# An antibody Fv against a DsrE family protein

The target is a DsrE family protein from Acidiplasma: MADKLAVIILSGNENRDRALLGLKFALHTTIGTRVVLFGAAEKLAAEDEEFKGLVKQLIDKNIIPVACVNIADEENIKEMLLELKINLKPVGALISDYVKDGYAPITF

The starting Fv, with heavy (HC) and light (LC) chains each numbered sequentially: VH: QVQLVQSGAEVKKPGASVKVSCKAFGYTSTGKPIHWVRQAPGQGLEWVGWIYLNRDRIKYAQKFQGRVTMTRDTSISTAYMELSRLRSDDTAVYYCARLGGRKLEGNSDVWGQGTMVTVSS VL: DIQMTQSPSSVSASVGDRVTIACRASQDIDDYLNWYQQRPGKAPQLLIYAASNLYSGVPSRFSGSGSGTDFTLTINSLQPEDFATYYCQQERTFPWTFGGGTKLEIK

Structure prediction before any mutation:
Amino acid sequence: MADKLAVIILSGNENRDRALLGLKFALHTTIGTRVVLFGAAEKLAAEDEEFKGLVKQLIDKNIIPVACVNIADEENIKEMLLELKINLKPVGALISDYVKDGYAPITF
Amino acid sequence: QVQLVQSGAEVKKPGASVKVSCKAFGYTSTGKPIHWVRQAPGQGLEWVGWIYLNRDRIKYAQKFQGRVTMTRDTSISTAYMELSRLRSDDTAVYYCARLGGRKLEGNSDVWGQGTMVTVSS
Amino acid sequence: DIQMTQSPSSVSASVGDRVTIACRASQDIDDYLNWYQQRPGKAPQLLIYAASNLYSGVPSRFSGSGSGTDFTLTINSLQPEDFATYYCQQERTFPWTFGGGTKLEIK
């Protein structure tokens, strides 16, 4: 029975308010929470000041976001994400592992 | 296929400045940043900073903050590193590189040939 | 800054030997560790990334292991072309830092 969350942020500039909502949601959860930045959200993390601010707040709460290393490389933003202390991993297997570990996925 | 070609060796006196160029060649996008790494004779490697060619983003190692300036000319795919107020312990080979580290594609790590900078009185 | 400590600083070995080089980080870097090979007069070349993954074109006699703070590079059947200096490098946080190097000399 899942009692933990995997918050997966997919939205980018095309739906910026949804991406920001996802991070704000993760900041206020009351259960174990993982945050994944996947796809267009990774460009927001690299470029958007409000998004970066929310990421820093998550890290301050020891919730370290993980971004897809393949997309970070393809979009040439790896160094910018590492500067924010975001972890870079292949996220497909990671999300599967979270589900096996009882994390319920929720997408933004 | 990607190649980084650096400017030639330089001899400088203490207190002077040096500007090293790094020109990117190839079919691959110039969107990845250029890193600068130096190596004193007989010593290890030291990261200096990185600069994007196509974005206004730069990062310097704190040790070099205030003495290093990185610039670019995107029209010729060239990055520059300038080091001022040189002292003898700045004598080193300066490399530019496009570093991949955690890549899943086959062309991420490319290094220039190095530029020897000698600082002597 | 994260200090990277390599040992030994040099090693002398014969063709066919197994050589092990250690690298220790001053704090947890997960698997954000790369290994570089530098031949005399040449730029460094990436050998291993993410602690254990061989870079394209690197012979299978090279292997990397470890996570957290303790890492190892192993060469399982030393060849004459393996004469070089080897550096570990962390990319967990800026500034990126390198180990002091291990010079491998062939007897």

All structures and outcomes here are model-based predictions, untested by experiment.

## The heavy-chain loops at target N76 to E83

The starting design is the first template, and residues without an HC or LC label are the target's. Candidate 1 changes HC Y to I at position 52, G to L at 100 and L to Q at 104. The tyrosine lies against N76 and M80 and hydrogen-bonds to the N76 backbone, the glycine's backbone bonds to K78, and the leucine grazes N70.

This binder is predicted to be a far weaker hit than the template. No reliable pose emerges, so the loss of the tyrosine's ring and hydroxyl is only one possible cause.

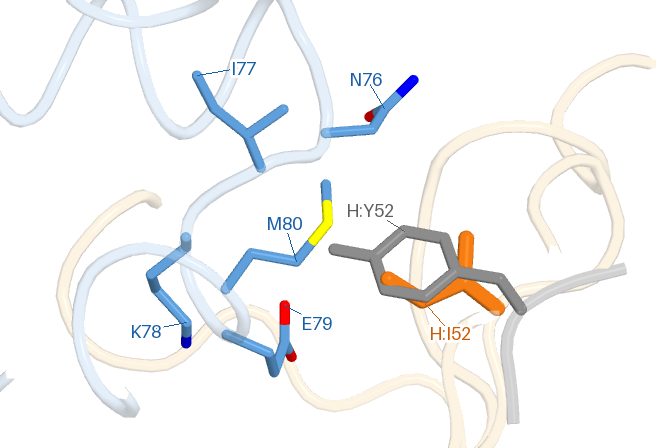
HC Y to I at position 52, overlaid on the template's pose near N76 and M80, with the old side chain gray, the new orange and target residues blue. Only one of the repeated predictions is pictured each time, with dashes for its possible hydrogen bonds; some don't hold up in repeat predictions, and the text doesn't count them.

Candidate 2 changes HC R to I at position 57 and K to H at 103, plus LC D to Y at 30 and F to Y at 94. The arginine pairs with E83 and touches A46 and M80, and the lysine brushes D73. The aspartate pairs with K89, and the phenylalanine covers E79, L82 and E83.

Set against the template, this variant is modelled as a far weaker binder. Its placement is uncertain, but removing two salt bridges together may contribute.

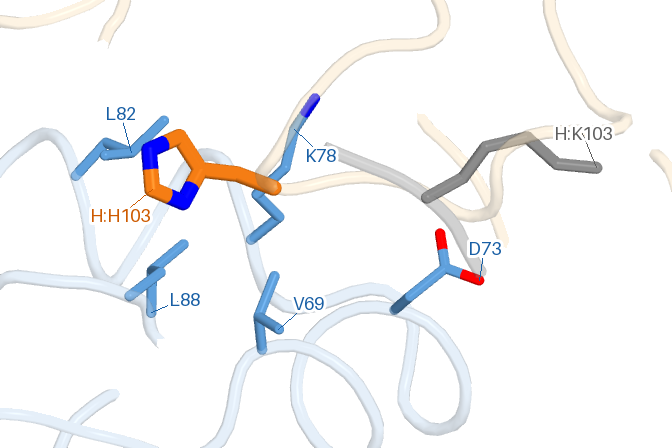
HC K to H at position 103, overlaid on the template's pose near D73.

Candidate 3 changes HC G to L at position 31, W to L at 50 and R to G at 55, plus LC Y to H at 32. The glycine skims N76, the tryptophan rests on E79, the arginine touches E75, N76 and M80, and the tyrosine meets L82 and L88.

With these changes, affinity is expected to fall sharply. The complex cannot be modelled confidently, though shrinking both tryptophan and arginine plausibly strips away support around E79 and M80.

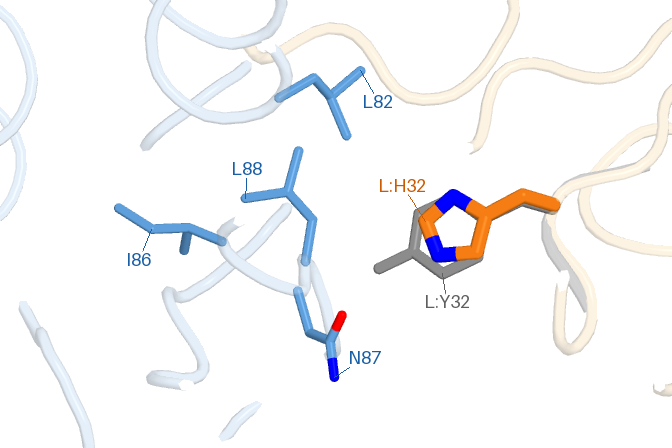
LC Y to H at position 32, overlaid on the template's pose near L82 and L88.

Candidate 4 changes HC Y to R at position 52, R to L at 102 and E to D at 105, plus LC W to R at 96. The tyrosine holds N76 and M80, and the arginine bonds to the L88 backbone. The glutamate only grazes D73, as the tryptophan does K78, E79 and L82.

The bottom line is much poorer predicted binding. No dependable pose shows why, but arginines may be poor substitutes for aromatic rings near the positive K78.

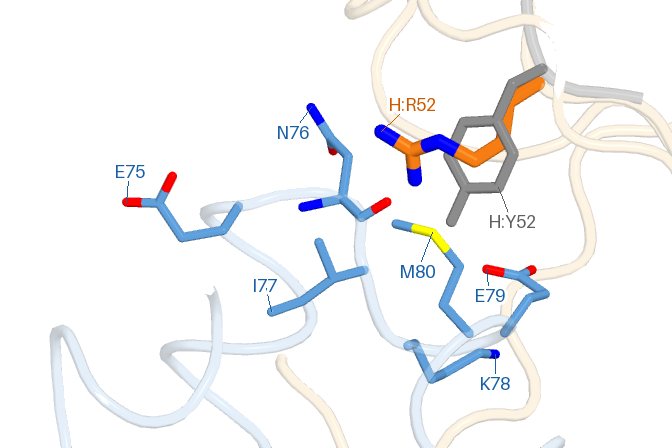
HC Y to R at position 52, overlaid on the template's pose near N76 and M80.

## The light chain at target L82 to K89

Candidate 5 changes HC R to K at position 57 and I to K at 58, plus LC Y to N at 32 and S to D at 52. The arginine contacts A46, M80 and E83, close to the like-charged K52. The tyrosine rests on L82 and bonds to the L88 backbone. The other two make no lasting contact.

The set is likely a large improvement, by prediction, and becomes the template. LC N32 and LC D30 now hydrogen-bond to N87, while LC R92 shifts its bonding to the K85 and I86 backbones. HC K57 stays on M80 and near K52 but loses A46 and E83; HC K58 and LC D52 remain clear of the target. The smaller asparagine may let the light chain fit the target's strand better, although no change is isolated.

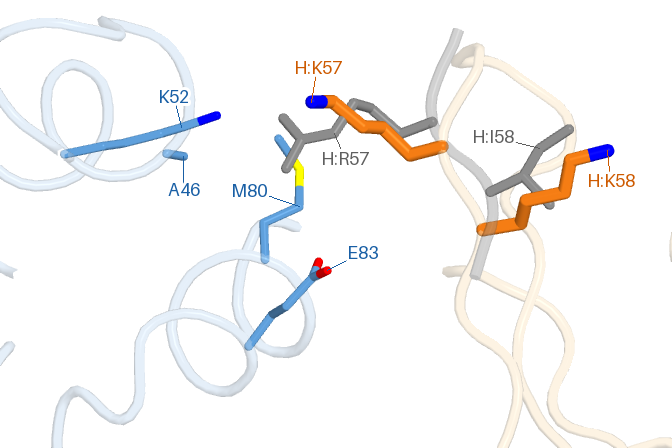
HC R to K at position 57 and I to K at 58, with K52, M80 and E83.

Candidate 6 changes HC K to L at position 32 and K to R at 59, plus LC R to T at 92. The first lysine bonds to D73 and N76, the second pairs with E83, and the arginine holds the K85 and I86 backbones.

This binder is computed to be a far weaker hit. HC R59 preserves the salt bridge, but HC L32 disengages and LC T92 merely brushes L82. Both sites probably need long hydrogen-bond donors to reach the target's backbone.

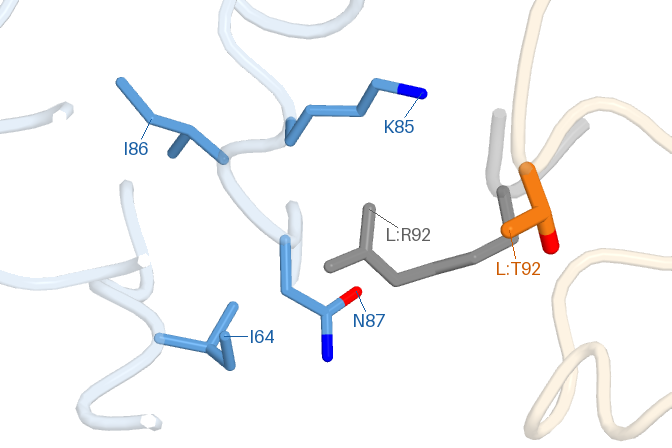
LC R to T at position 92, with K85, I86 and N87.

Candidate 7 changes HC P to A at position 33 and E to D at 105, plus LC W to Y at 96. The proline sits against E79 and the tryptophan against L82, while the glutamate has no stable partner.

Compared with the template, this variant is a stronger predicted binder, and it takes over that role. The new residues keep the same contacts, but HC Y52 gains packing against N76 and hydrogen bonds to E79. Smaller side chains may let that tyrosine settle closer.

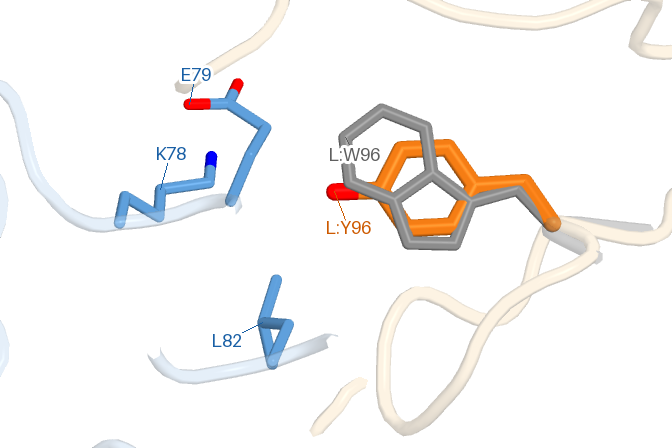
LC W to Y at position 96, with K78, E79 and L82.

## Around target E79 and M80

Candidate 8 changes HC W to K at position 50 and K to V at 57, plus LC D to E at 31. The tryptophan lies on E79, the lysine lies on M80 near K52, and the aspartate pairs with K89.

Given these changes, modelled affinity drops steeply, and no trustworthy pose remains. Although lysine complements the charge of E79, it may not replace the broad surface of an indole.

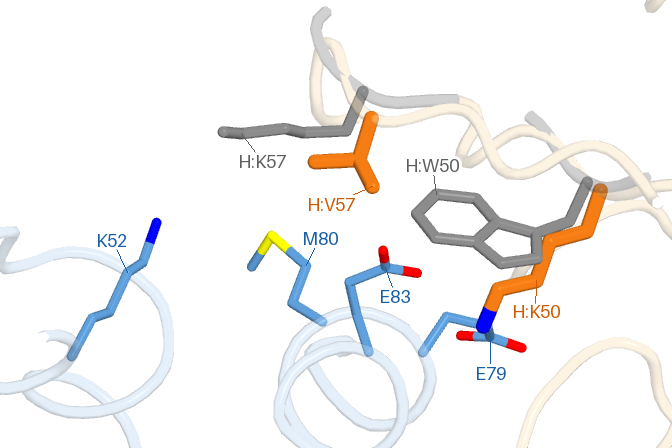
HC W to K at position 50 and K to V at 57, overlaid on the template's pose near E79 and M80.

Candidate 9 changes HC G to T at position 31 and R to V at 55, plus LC D to E at 31. The glycine skims N76, the arginine reaches E47, E75 and M80, and the aspartate pairs with K89.

The net prediction is far poorer binding. HC T31 gains a hydrogen bond to N76, but HC V55 scarcely reaches M80 and LC E31 only brushes K89. The lost salt bridges to E47 and K89 probably outweigh the gain.

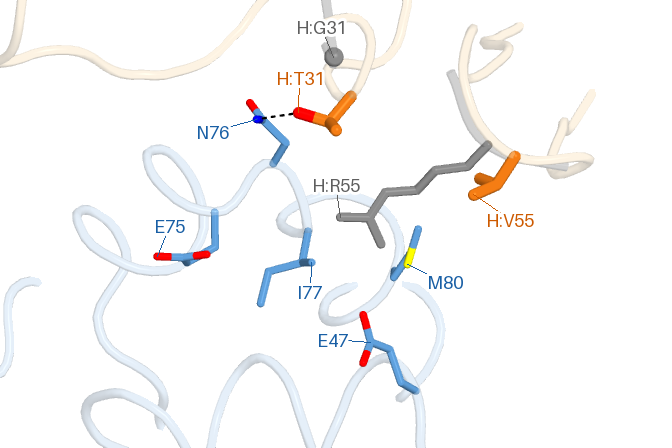
HC R to V at position 55 and G to T at 31, with E47, N76 and M80.

Candidate 10 changes HC Y to V at position 52, G to D at 100, R to S at 102 and K to S at 103. The tyrosine engages N76, E79 and M80, and the glycine grazes K78. The arginine lies along V69 and P90, and the lysine pairs with D73.

The combination is a predicted setback. HC V52 loses contact, HC D100 sits beside the like-charged E79, HC S102 makes only glancing contacts, and HC S103 hydrogen-bonds to D73. Lost packing and charge repulsion are both plausible causes.

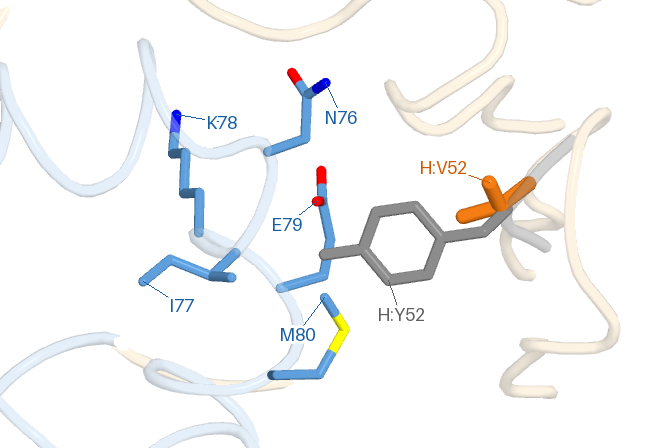
HC Y to V at position 52, with N76, E79 and M80.

Candidate 11 changes HC G to M at position 31 and A to T at 33, plus LC D to G at 31. The glycine skims N76, the alanine touches E79, and the aspartate pairs with K89.

This binder is modelled as a much weaker hit. Both new HC residues bond to N76, and the threonine also to E79, but HC K32 and HC Y52 lose their own bonds to N76. LC G31 releases K89. The new bonds may simply displace old ones, leaving the lost salt bridge uncompensated.

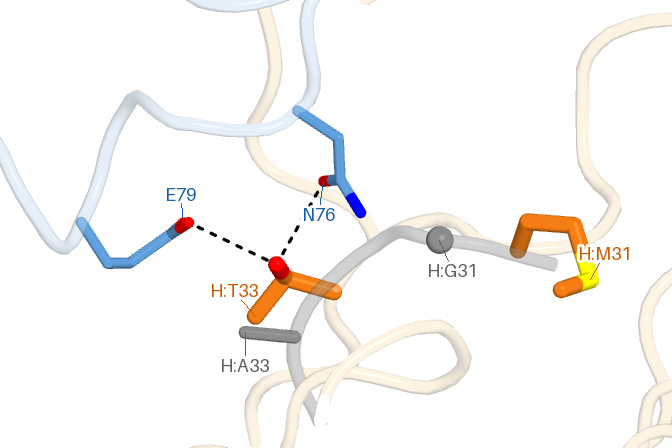
HC A to T at position 33 and G to M at 31, with N76 and E79.

## The flanks at target D73 and N87

Candidate 12 changes HC S to Y at position 29, K to H at 32 and L to P at 99. The serine has no stable partner, the lysine bonds to N76 and the D73 backbone, and the leucine's backbone bonds to K78.

Next to the template, this variant is predicted to bind far more weakly. HC Y29 adds no contact, HC H32 keeps N76 but loses D73, and HC P99 releases K78. Histidine may be too short, and proline may distort its loop.

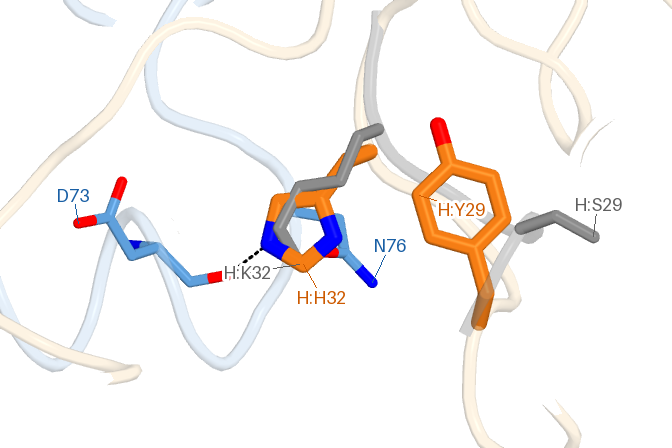
HC K to H at position 32 and S to Y at 29, with D73 and N76.

Candidate 13 changes HC D to L at position 109, plus LC D to N at 30, F to T at 94 and Y to R at 96. HC D109 makes no lasting contact, LC D30 bonds to N87 and K89, and both rings lie on L82, the phenylalanine also on E79.

With this set, affinity is expected to decrease greatly. HC L109 stays clear, while LC N30 and LC T94 make only faint contacts. LC R96 pairs with E79 but sits near K78, so repulsion and lost aromatic packing probably outweigh its salt bridge.

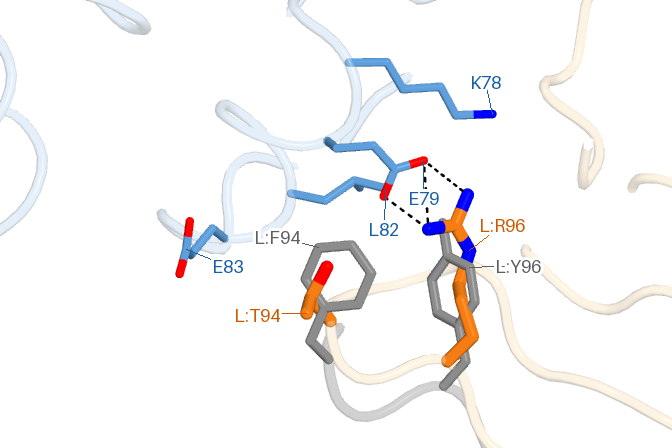
LC F to T at position 94 and Y to R at 96, with K78, E79 and L82.

Candidate 14 changes HC S to Y at position 29, K to H at 32 and L to K at 104, plus LC N to Y at 32. Only the old lysine, on D73 and N76, and the asparagine, on N87, touch the target steadily.

The upshot is far poorer computed binding. HC H32 just grazes N76, and the other HC changes add no contact. LC Y32 regains the L88 backbone, but LC D30 loses its bond to N87 and LC D31 its bridge to K89. Either flank could be responsible.

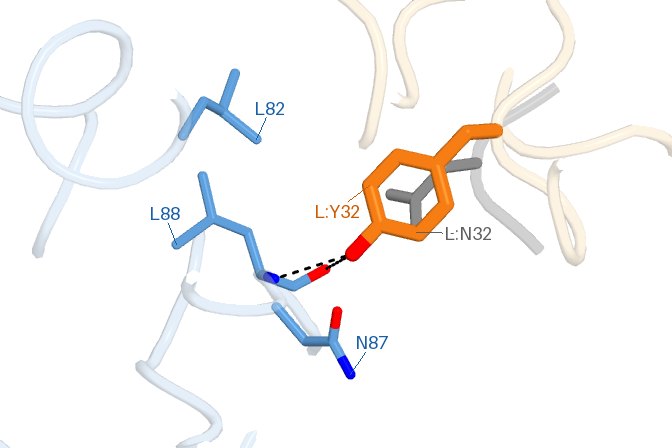
LC N to Y at position 32, with L82, N87 and L88.

Candidate 15 changes HC K to H at position 32 and H to R at 35, plus LC R to S at 92. The lysine bonds to D73 and N76, the histidine to E79, and the arginine to the K85 and I86 backbones.

The model marks this as a large setback. HC H32 only skims N76, as LC S92 does L82, while HC R35 pairs with E79 close to the positive K78. Again, a new salt bridge seems unable to repay lost backbone bonds.

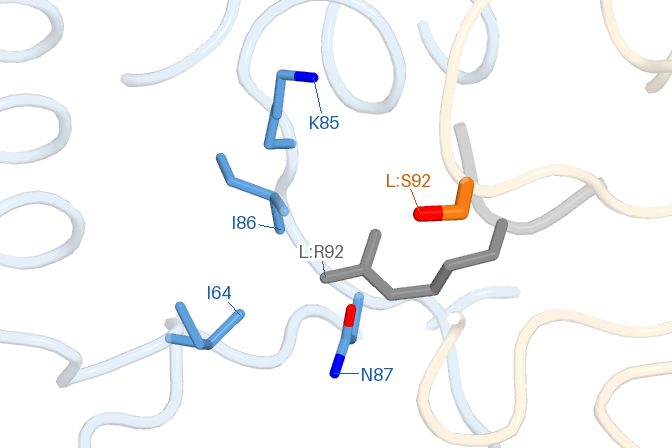
LC R to S at position 92, with K85, I86 and N87.

Candidate 16 changes HC K to H at position 32 and N to G at 107, plus LC N to Y at 32 and Y to W at 96. The lysine holds D73 and N76, HC N107 has no stable partner, LC N32 bonds to N87, and the tyrosine rests on L82.

This binder is predicted to be a far weaker hit. HC H32 hardly reaches N76, and HC G107 adds no contact. LC Y32 bonds to the L88 backbone and LC W96 leans on K78, while the LC aspartates lose the same bonds as in candidate 14. That repetition suggests that LC Y32 disturbs its neighbours, though the histidine may share the blame.

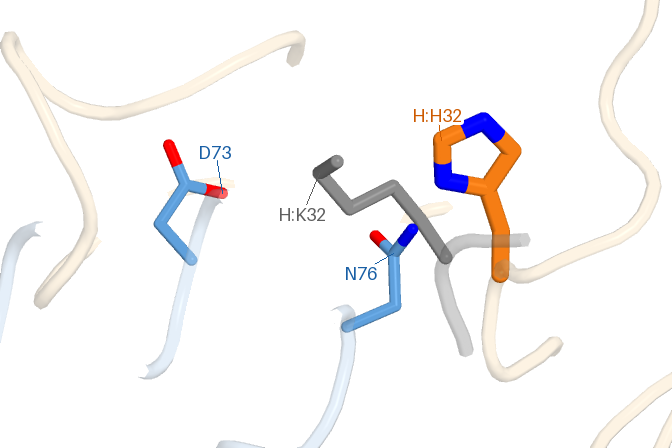
HC K to H at position 32, with D73 and N76.

## The whole interface

The best design is candidate 7, which also carries the changes of candidate 5 and is predicted to bind far better than the start: VH: QVQLVQSGAEVKKPGASVKVSCKAFGYTSTGKAIHWVRQAPGQGLEWVGWIYLNRDKKKYAQKFQGRVTMTRDTSISTAYMELSRLRSDDTAVYYCARLGGRKLDGNSDVWGQGTMVTVSS VL: DIQMTQSPSSVSASVGDRVTIACRASQDIDDNLNWYQQRPGKAPQLLIYAADNLYSGVPSRFSGSGSGTDFTLTINSLQPEDFATYYCQQERTFPYTFGGGTKLEIK

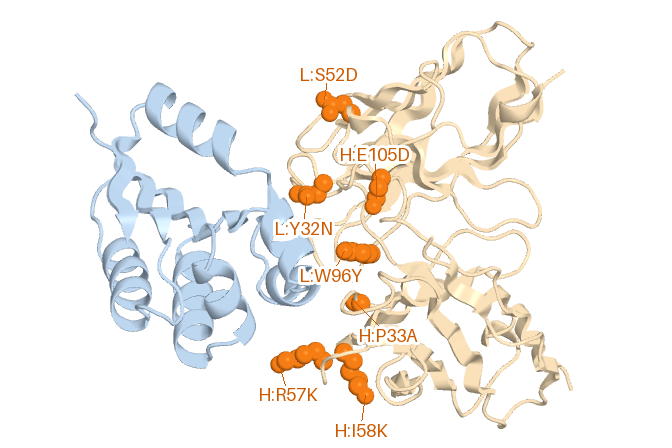
The final complex, with the target pale blue, the binder pale orange and side chains that differ from the start as orange spheres.

Because every candidate combines changes, preferences at single positions are inferences. At the centre, the predictions favor aromatic side chains against E79, M80 and L82: HC W50, HC Y52, LC F94 and LC Y96. A small HC A33 and a hydrogen-bonding HC H35 complete the surroundings of E79.

Around this core they favor long, positive side chains. HC K32, HC R55 and LC R92 reach the target's backbone, while HC R55, HC K59 and HC K103 pair with E47, E83 and D73, respectively. Along the target's strand they favor short polar residues, with LC N32 at N87 and the acidic LC D30 and LC D31 at K89.

The predictions argue against replacing the central rings with nonaromatic residues, shortening the side chains that reach the backbone, or adding charge beside K78 and E79, where attracting one risks repelling the other.